# Side chains at a minibinder's interface with a DUF6817 protein

The target is a DUF6817 domain-containing protein from Oxalobacteraceae.

Target sequence: MKTTIAPELMALLKDLNVAKFPHLHGSAQDHLLGVYEILANWGNTEEVCRGGLFHNIYGTEVFKPQAVSLTQRQAIAQVIGARAEELAFLFCVTRRVGFFDDHVDPQRATLWDEVHKCKIVVDAATIAVLMEIEIANGIEQFSPDLQLAAADARQLLLMSEWMCKQSAGRVSAAAHEDLSAVIDYMRGALAA

Starting binder sequence: MTSDEYYIAIGELAIQRIKSPSEKEREELAKQIDKLLKEFRKEYGPDVDEGYSGEAMVLIIFFF

The two are predicted to dock like this:
Amino acid sequence: MKTTIAPELMALLKDLNVAKFPHLHGSAQDHLLGVYEILANWGNTEEVCRGGLFHNIYGTEVFKPQAVSLTQRQAIAQVIGARAEELAFLFCVTRRVGFFDDHVDPQRATLWDEVHKCKIVVDAATIAVLMEIEIANGIEQFSPDLQLAAADARQLLLMSEWMCKQSAGRVSAAAHEDLSAVIDYMRGALAA
Amino acid sequence: MTSDEYYIAIGELAIQRIKSPSEKEREELAKQIDKLLKEFRKEYGPDVDEGYSGEAMVLIIFFF
Repeated sequence: MKTTIAPELMALLKDLNVAKFPHLHGSAQDHLLGVYEILANWGNTEEVCRGGLFHNIYGTEVFKPQAVSLTQRQAIAQVIGARAEELAFLFCVTRRVGFFDDHVDPQRATLWDEVHKCKIVVDAATIAVLMEIEIANGIEQFSPDLQLAAADARQLLLMSEWMCKQSAGRVSAAAHEDLSAVIDYMRGALAA
Repeated sequence: MTSDEYYIAIGELAIQRIKSPSEKEREELAKQIDKLLKEFRKEYGPDVDEGYSGEAMVLIIFFF
């Protein structure tokens, strides 16, 4: 499927100046576009792809600087759509490993909002797409050319294996297959 | 430095460390990161690097 990103989304990325933030490969804008592309290639809806495209704009647990303030959520939602904005918001303010937790009630999962110090209850469909986005986020950053030190590679592998186990049957088959392939590659590289 | 400037500077060093093929350079960058984290905590308190805990380097690969 050929992906086409609406001009208003590109304009918003430029206005937010996301490129000012450090990034592993290329620019932070290139990373976000890569996440959009991966999600689209996996067959996700435009709403989910847009959630991925803007997944870090309010800051995140691991990198707090904000491209745009949480006071601007309605303005962002008017450009990217309410559902896409909700996904980006959840991705930004919550502990992302919590997407992969075992949930007692799969229809009423609980996420922890680090910004507002409160619980957010979401449904199974929302958890599934948040996991989908996080897997795409990690895969976009992965490169076979990145020669990690053994300790770093082992930590990445352990996290990737846990994510794969927890997301099995809960994310798209394409996401599971791609994450599995990255895991297989890392296992082979570490055994060599 | 401001809080944002600390996050950006530490992030740039973490990226350099992860990409470095040299064990010696990675160790030097780790020392620089640790120094900035200590300065950041001293200036802004101990909770500023919660996302950069013991898992911070792996998180750079997955979450940027």

All structures and binding effects here are computed rather than measured, and may be mistaken.

## The first helix and the C-terminal end

How is the Ile8→Lys mutant predicted to fare compared with the reference, initially the starting design? It fares far worse. Ile8, in the binder's first helix, rests against target Phe21 and Pro22, whereas the mutant cannot be placed reliably on the target. A long, charged side chain probably suits this nonpolar patch poorly.

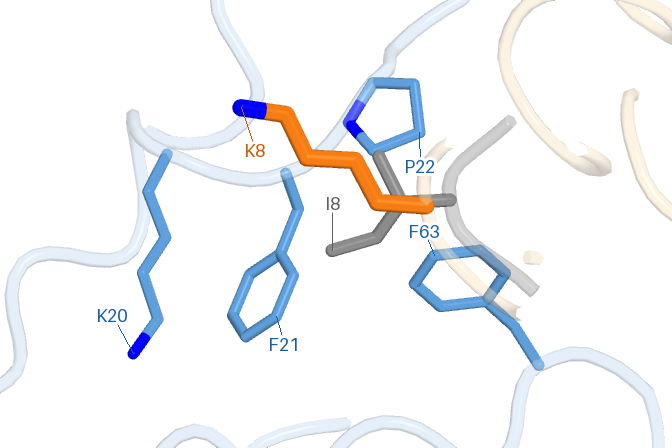
Ile8→Lys beside target Lys20, Phe21, Pro22 and Phe63, with the old side chain gray, the new one orange and target residues blue. These views use one predicted model apiece and draw its polar contacts as dashes; the discussion ignores those that don't recur across predictions.

Is predicted binding enhanced by Phe63→Gln? No, it is diminished. The binder's Phe63, in the third helix, lies against target Glu134. Glutamine only grazes target Arg96, Asn137 and Gln141, the binder shifts, and its Arg17 loses a salt bridge to target Asp152. The ring may help hold the binder in position.

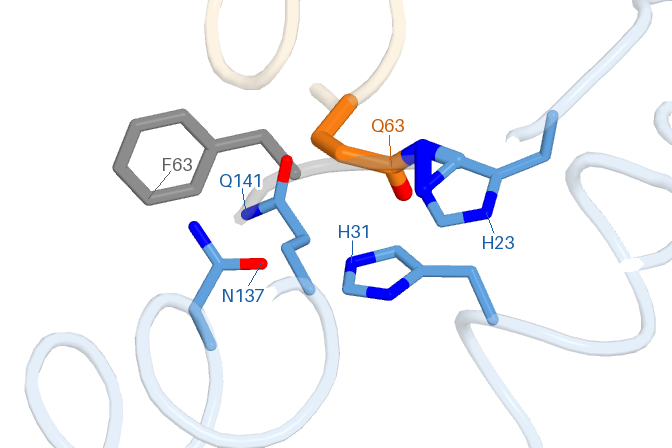
Phe63→Gln near target His23, His31, Asn137 and Gln141, with the old binder overlaid on the new pose.

Would swapping the reference for the Phe64→Thr mutant improve modelled binding? No, it is a lateral change. The binder's terminal phenylalanine contacts target Pro22 and Phe63. Threonine meets target His23 and Phe63, and its backbone hydrogen-bonds to target His55 and Asn56, perhaps making up for the lost ring.

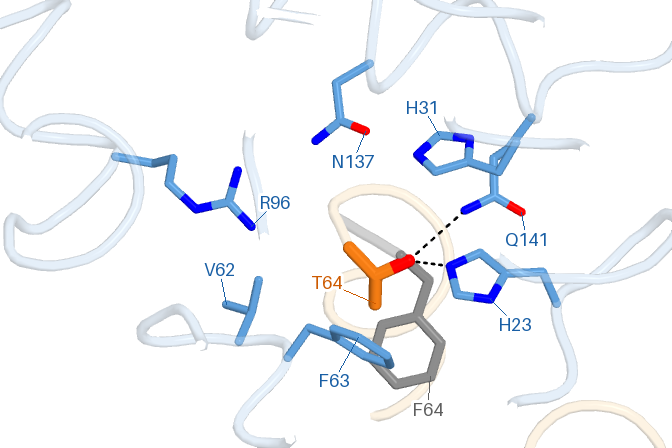
Phe64→Thr among target residues including His23, His31, Val62 and Phe63.

How does Phe62→His compare with the reference in the prediction? It fares worse. Binder Phe62, in the third helix, sits against target Leu156. Histidine gives up that contact and merely brushes target Arg96, Glu134 and Met159, suggesting that a ring is of little use here unless it stays packed.

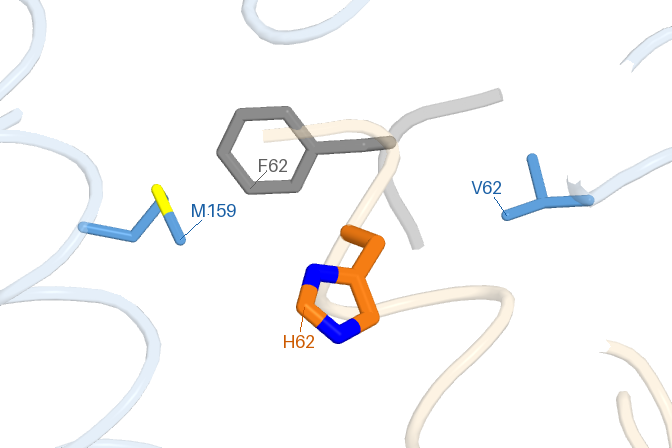
Phe62→His near target Val62 and Met159, with the old binder overlaid on the new pose.

Is Asp4→Gly expected to enhance binding? No, it is expected to diminish it greatly. Asp4, early in the binder's first helix, leans on target Pro65, and the mutant has no dependable bound arrangement. Glycine removes the contacting side chain and may also fray the helix.

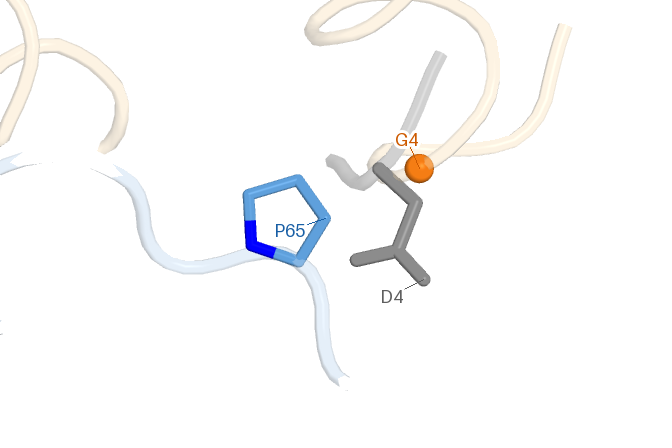
Asp4→Gly beside target Pro65.

## The loops and neighboring helix positions

Would adopting Glu55→Leu improve on the reference's predicted binding? No, it is a sideways step. Neither side chain keeps a steady hold on the target from this binder loop position, so the added hydrophobic surface apparently finds no partner.

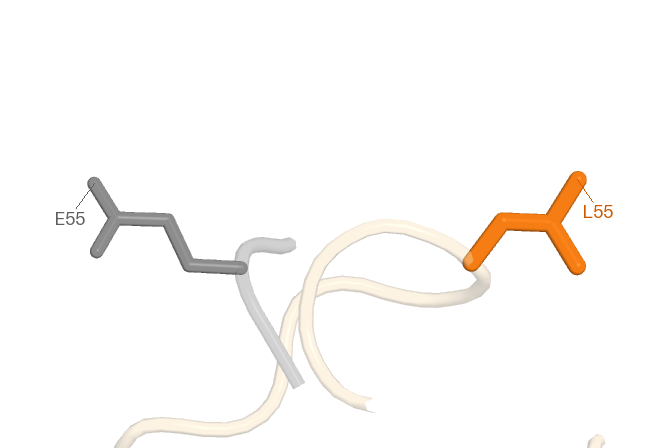
Glu55→Leu, with the old binder overlaid on the new pose and no target residue near enough to draw.

How is the Ala56→Asn + Phe64→Tyr mutant predicted to fare? It fares better and becomes the reference. In the binder's third helix, Ala56 has no stable contact, and asparagine only skims target Gln155. At the terminus, tyrosine keeps target Phe63, trades target Pro22 for His23 and Ala28, and makes a backbone hydrogen bond to target His55. The contacts change more at position 64, but neither mutation is tested alone, so neither can take the credit.

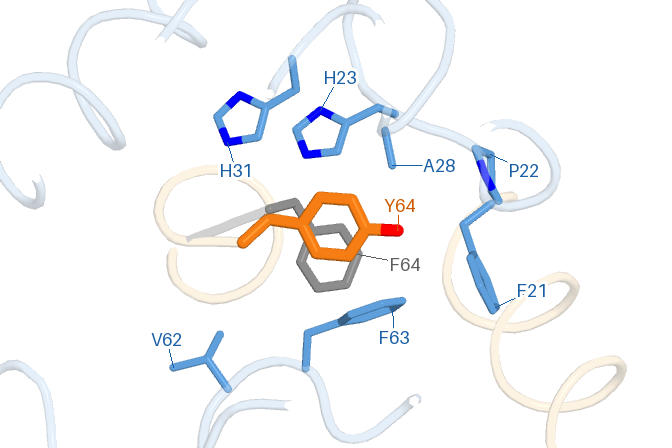
Phe64→Tyr among target residues including Pro22, His23, Ala28 and Phe63.

Is computed binding enhanced by Glu12→Pro + Glu50→Lys? No, it is diminished. In the reference, the binder's loop residue Glu50 forms salt bridges with target Lys64 and Arg95. Lysine shares their positive charge and makes no lasting contact. Proline preserves position 12's contact with target Pro22 but could strain the first helix. Either mutation, or both, may be responsible.

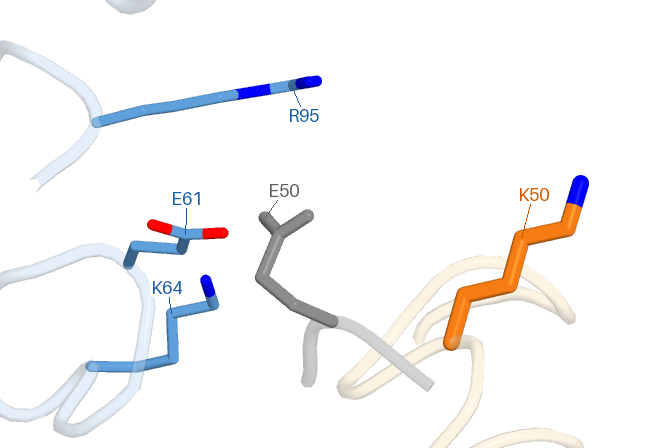
Glu50→Lys near target Glu61, Lys64 and Arg95.

Would replacing the reference with the Asp49→Leu mutant improve predicted binding? Yes, it is an improvement, and is carried forward. Asp49, in the binder's loop, scarcely reaches target Lys64, while leucine settles against target Val62. Covering that valine with a nonpolar side chain plausibly helps, as may a new contact between binder Ile61 and target Leu24.

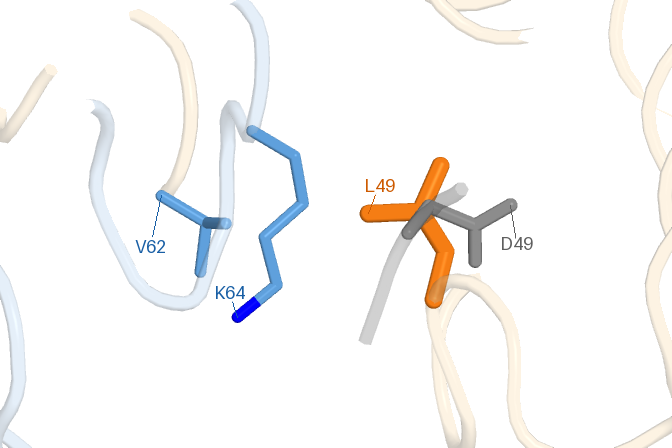
Asp49→Leu beside target Val62 and Lys64.

## The helical face and its adjoining loop

How does Ile18→Tyr fare against this new reference when modelled? It fares far worse. Ile18, in the binder's first helix, touches target Leu146, and tyrosine adds target Leu24 and Leu148. However, binder Arg26 loses target Ala149, and binder Glu55 and Val58 lose target Gln155. The larger ring seems to gain local contacts at the expense of the surrounding fit.

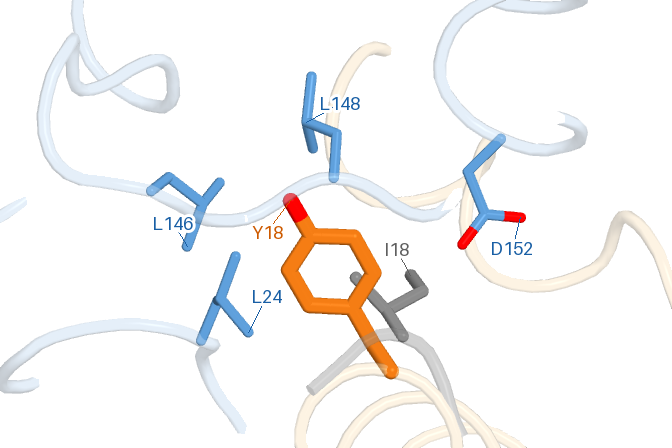
Ile18→Tyr among target Leu24, Leu146, Leu148 and Asp152.

Does Phe62→Gln enhance predicted binding? No, it leaves it essentially unaltered. Binder Phe62 now nestles among target Leu24, Gln141, Leu146 and Leu156. Glutamine lies against target Phe142 and Leu156, with a backbone hydrogen bond to target Asn137. Keeping Leu156 may be what distinguishes it from histidine, although the two are tested in different references.

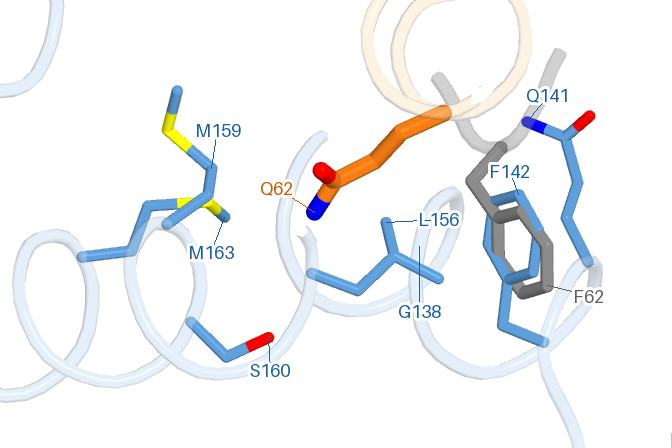
Phe62→Gln among target residues including Gln141, Phe142, Leu156 and Met159.

Would switching to Ile8→Gly be expected to improve binding? No, it is a lateral move. The binder's contact with target Pro22 dwindles to a light touch at no evident cost. This suggests that lysine's trouble at this position comes from what it introduces, more than from the loss of isoleucine.

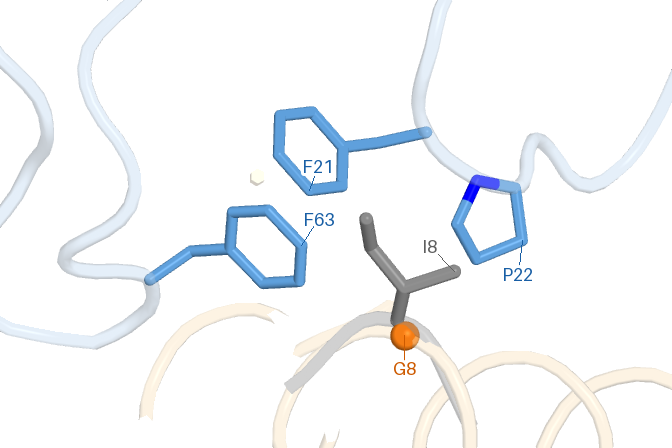
Ile8→Gly near target Phe21, Pro22 and Phe63.

How does the prediction for Asp4→Leu compare with the reference? It fares about equally. Leucine rests on target Pro65 just as aspartate does. Taken with the glycine mutant, this implies that binder position 4 needs a side chain, for packing or helix stability, but no negative charge.

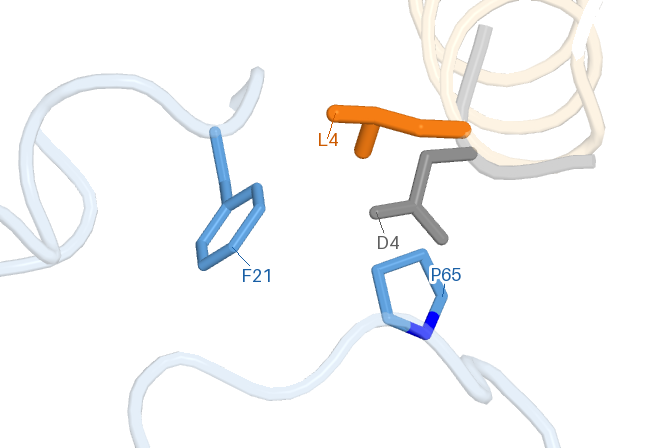
Asp4→Leu beside target Phe21 and Pro65.

Is modelled binding enhanced by Ile60→Ala? Yes, it is enhanced, and this mutant becomes the reference. Both side chains contact target Val62 from the third helix. With alanine, binder Tyr7 also reaches that valine, binder Ile8 gains target Phe63, and binder Ile18 gains target Leu24, though binder Val58 loses target Gln155. Less bulk may let the first helix sit more snugly.

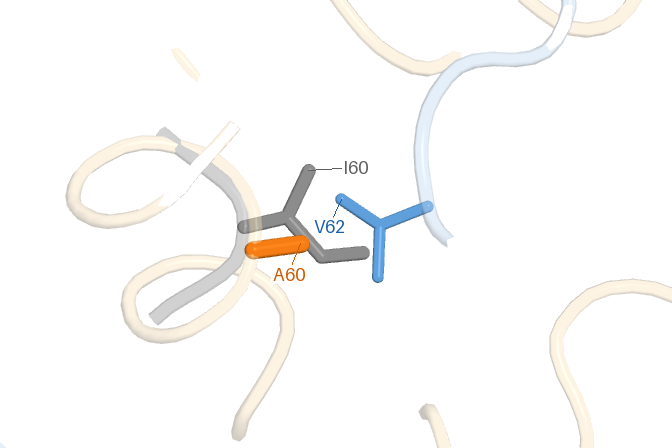
Ile60→Ala beside target Val62.

Would trading the reference for the Tyr7→Val mutant improve predicted binding? No, it is a setback. Tyr7, in the binder's first helix, spans target Val62, Phe63, Lys64 and Pro65. Valine retains only Phe63 and Pro65 of these, and binder Ala60 also loses target Val62. The short, branched side chain probably cannot cover enough of this target loop.

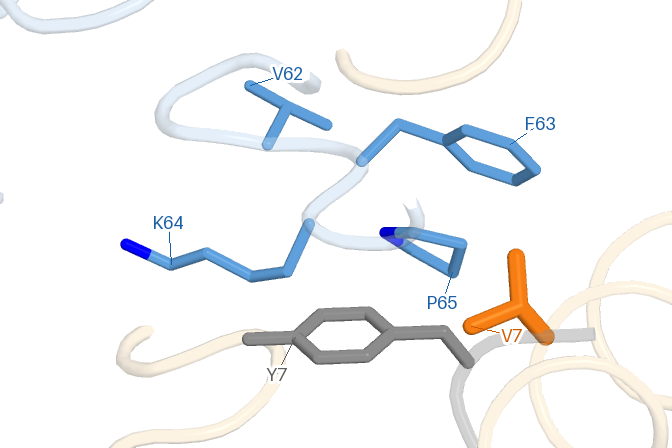
Tyr7→Val alongside target Val62, Phe63, Lys64 and Pro65.

How is Ser53→Thr expected to fare compared with the reference? It fares about equally, so serine stays. Neither residue engages the target steadily from this binder loop position. Binder Tyr64 loses its contact with target Val62, with no apparent penalty.

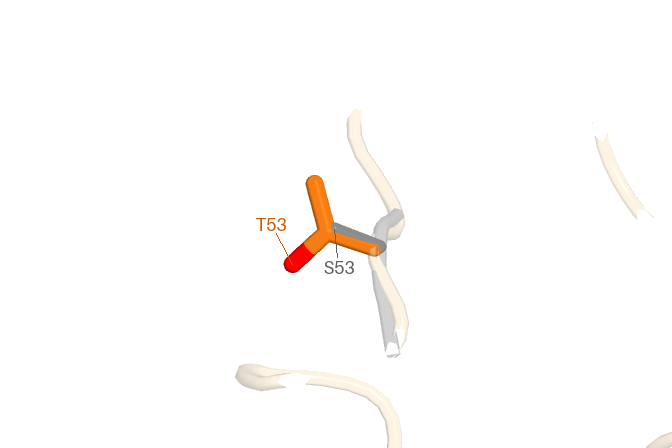
Ser53→Thr, with no target residue close enough to draw.

## What the target wants from a binder

The best design carries Asp49→Leu + Ala56→Asn + Ile60→Ala + Phe64→Tyr. It is predicted to fare far better than the start, and its interface is modelled with confidence.

Final binder sequence: MTSDEYYIAIGELAIQRIKSPSEKEREELAKQIDKLLKEFRKEYGPDVLEGYSGENMVLAIFFY

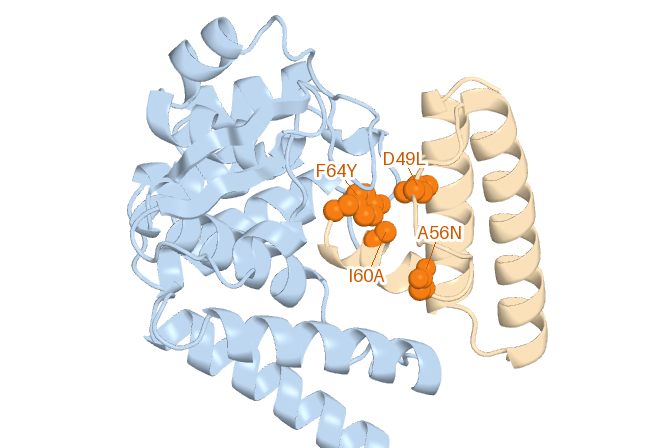
The whole final complex, with the target pale blue, the binder pale orange and side chains that differ from the start as orange spheres.

The predictions favor nonpolar coverage of the target's Val62–Pro65 loop: a broad ring at binder position 7, leucine at 49, a small alanine at 60, and either aspartate or leucine at 4.

At the binder's C-terminal end, they favor phenylalanine at 63, against target Glu134, Gly138, Met159 and Met163, and a residue at 62 that stays on target Leu156, whether phenylalanine or glutamine. Binder Tyr64 and Asn56 are supported only as a pair. Isoleucine is preferred to tyrosine at 18, and keeping Glu12 and Glu50 is preferred to replacing them together with proline and lysine.

The predictions weigh most heavily against glycine at binder position 4, lysine at 8 and tyrosine at 18, and also disfavor valine at 7, histidine at 62 and glutamine at 63.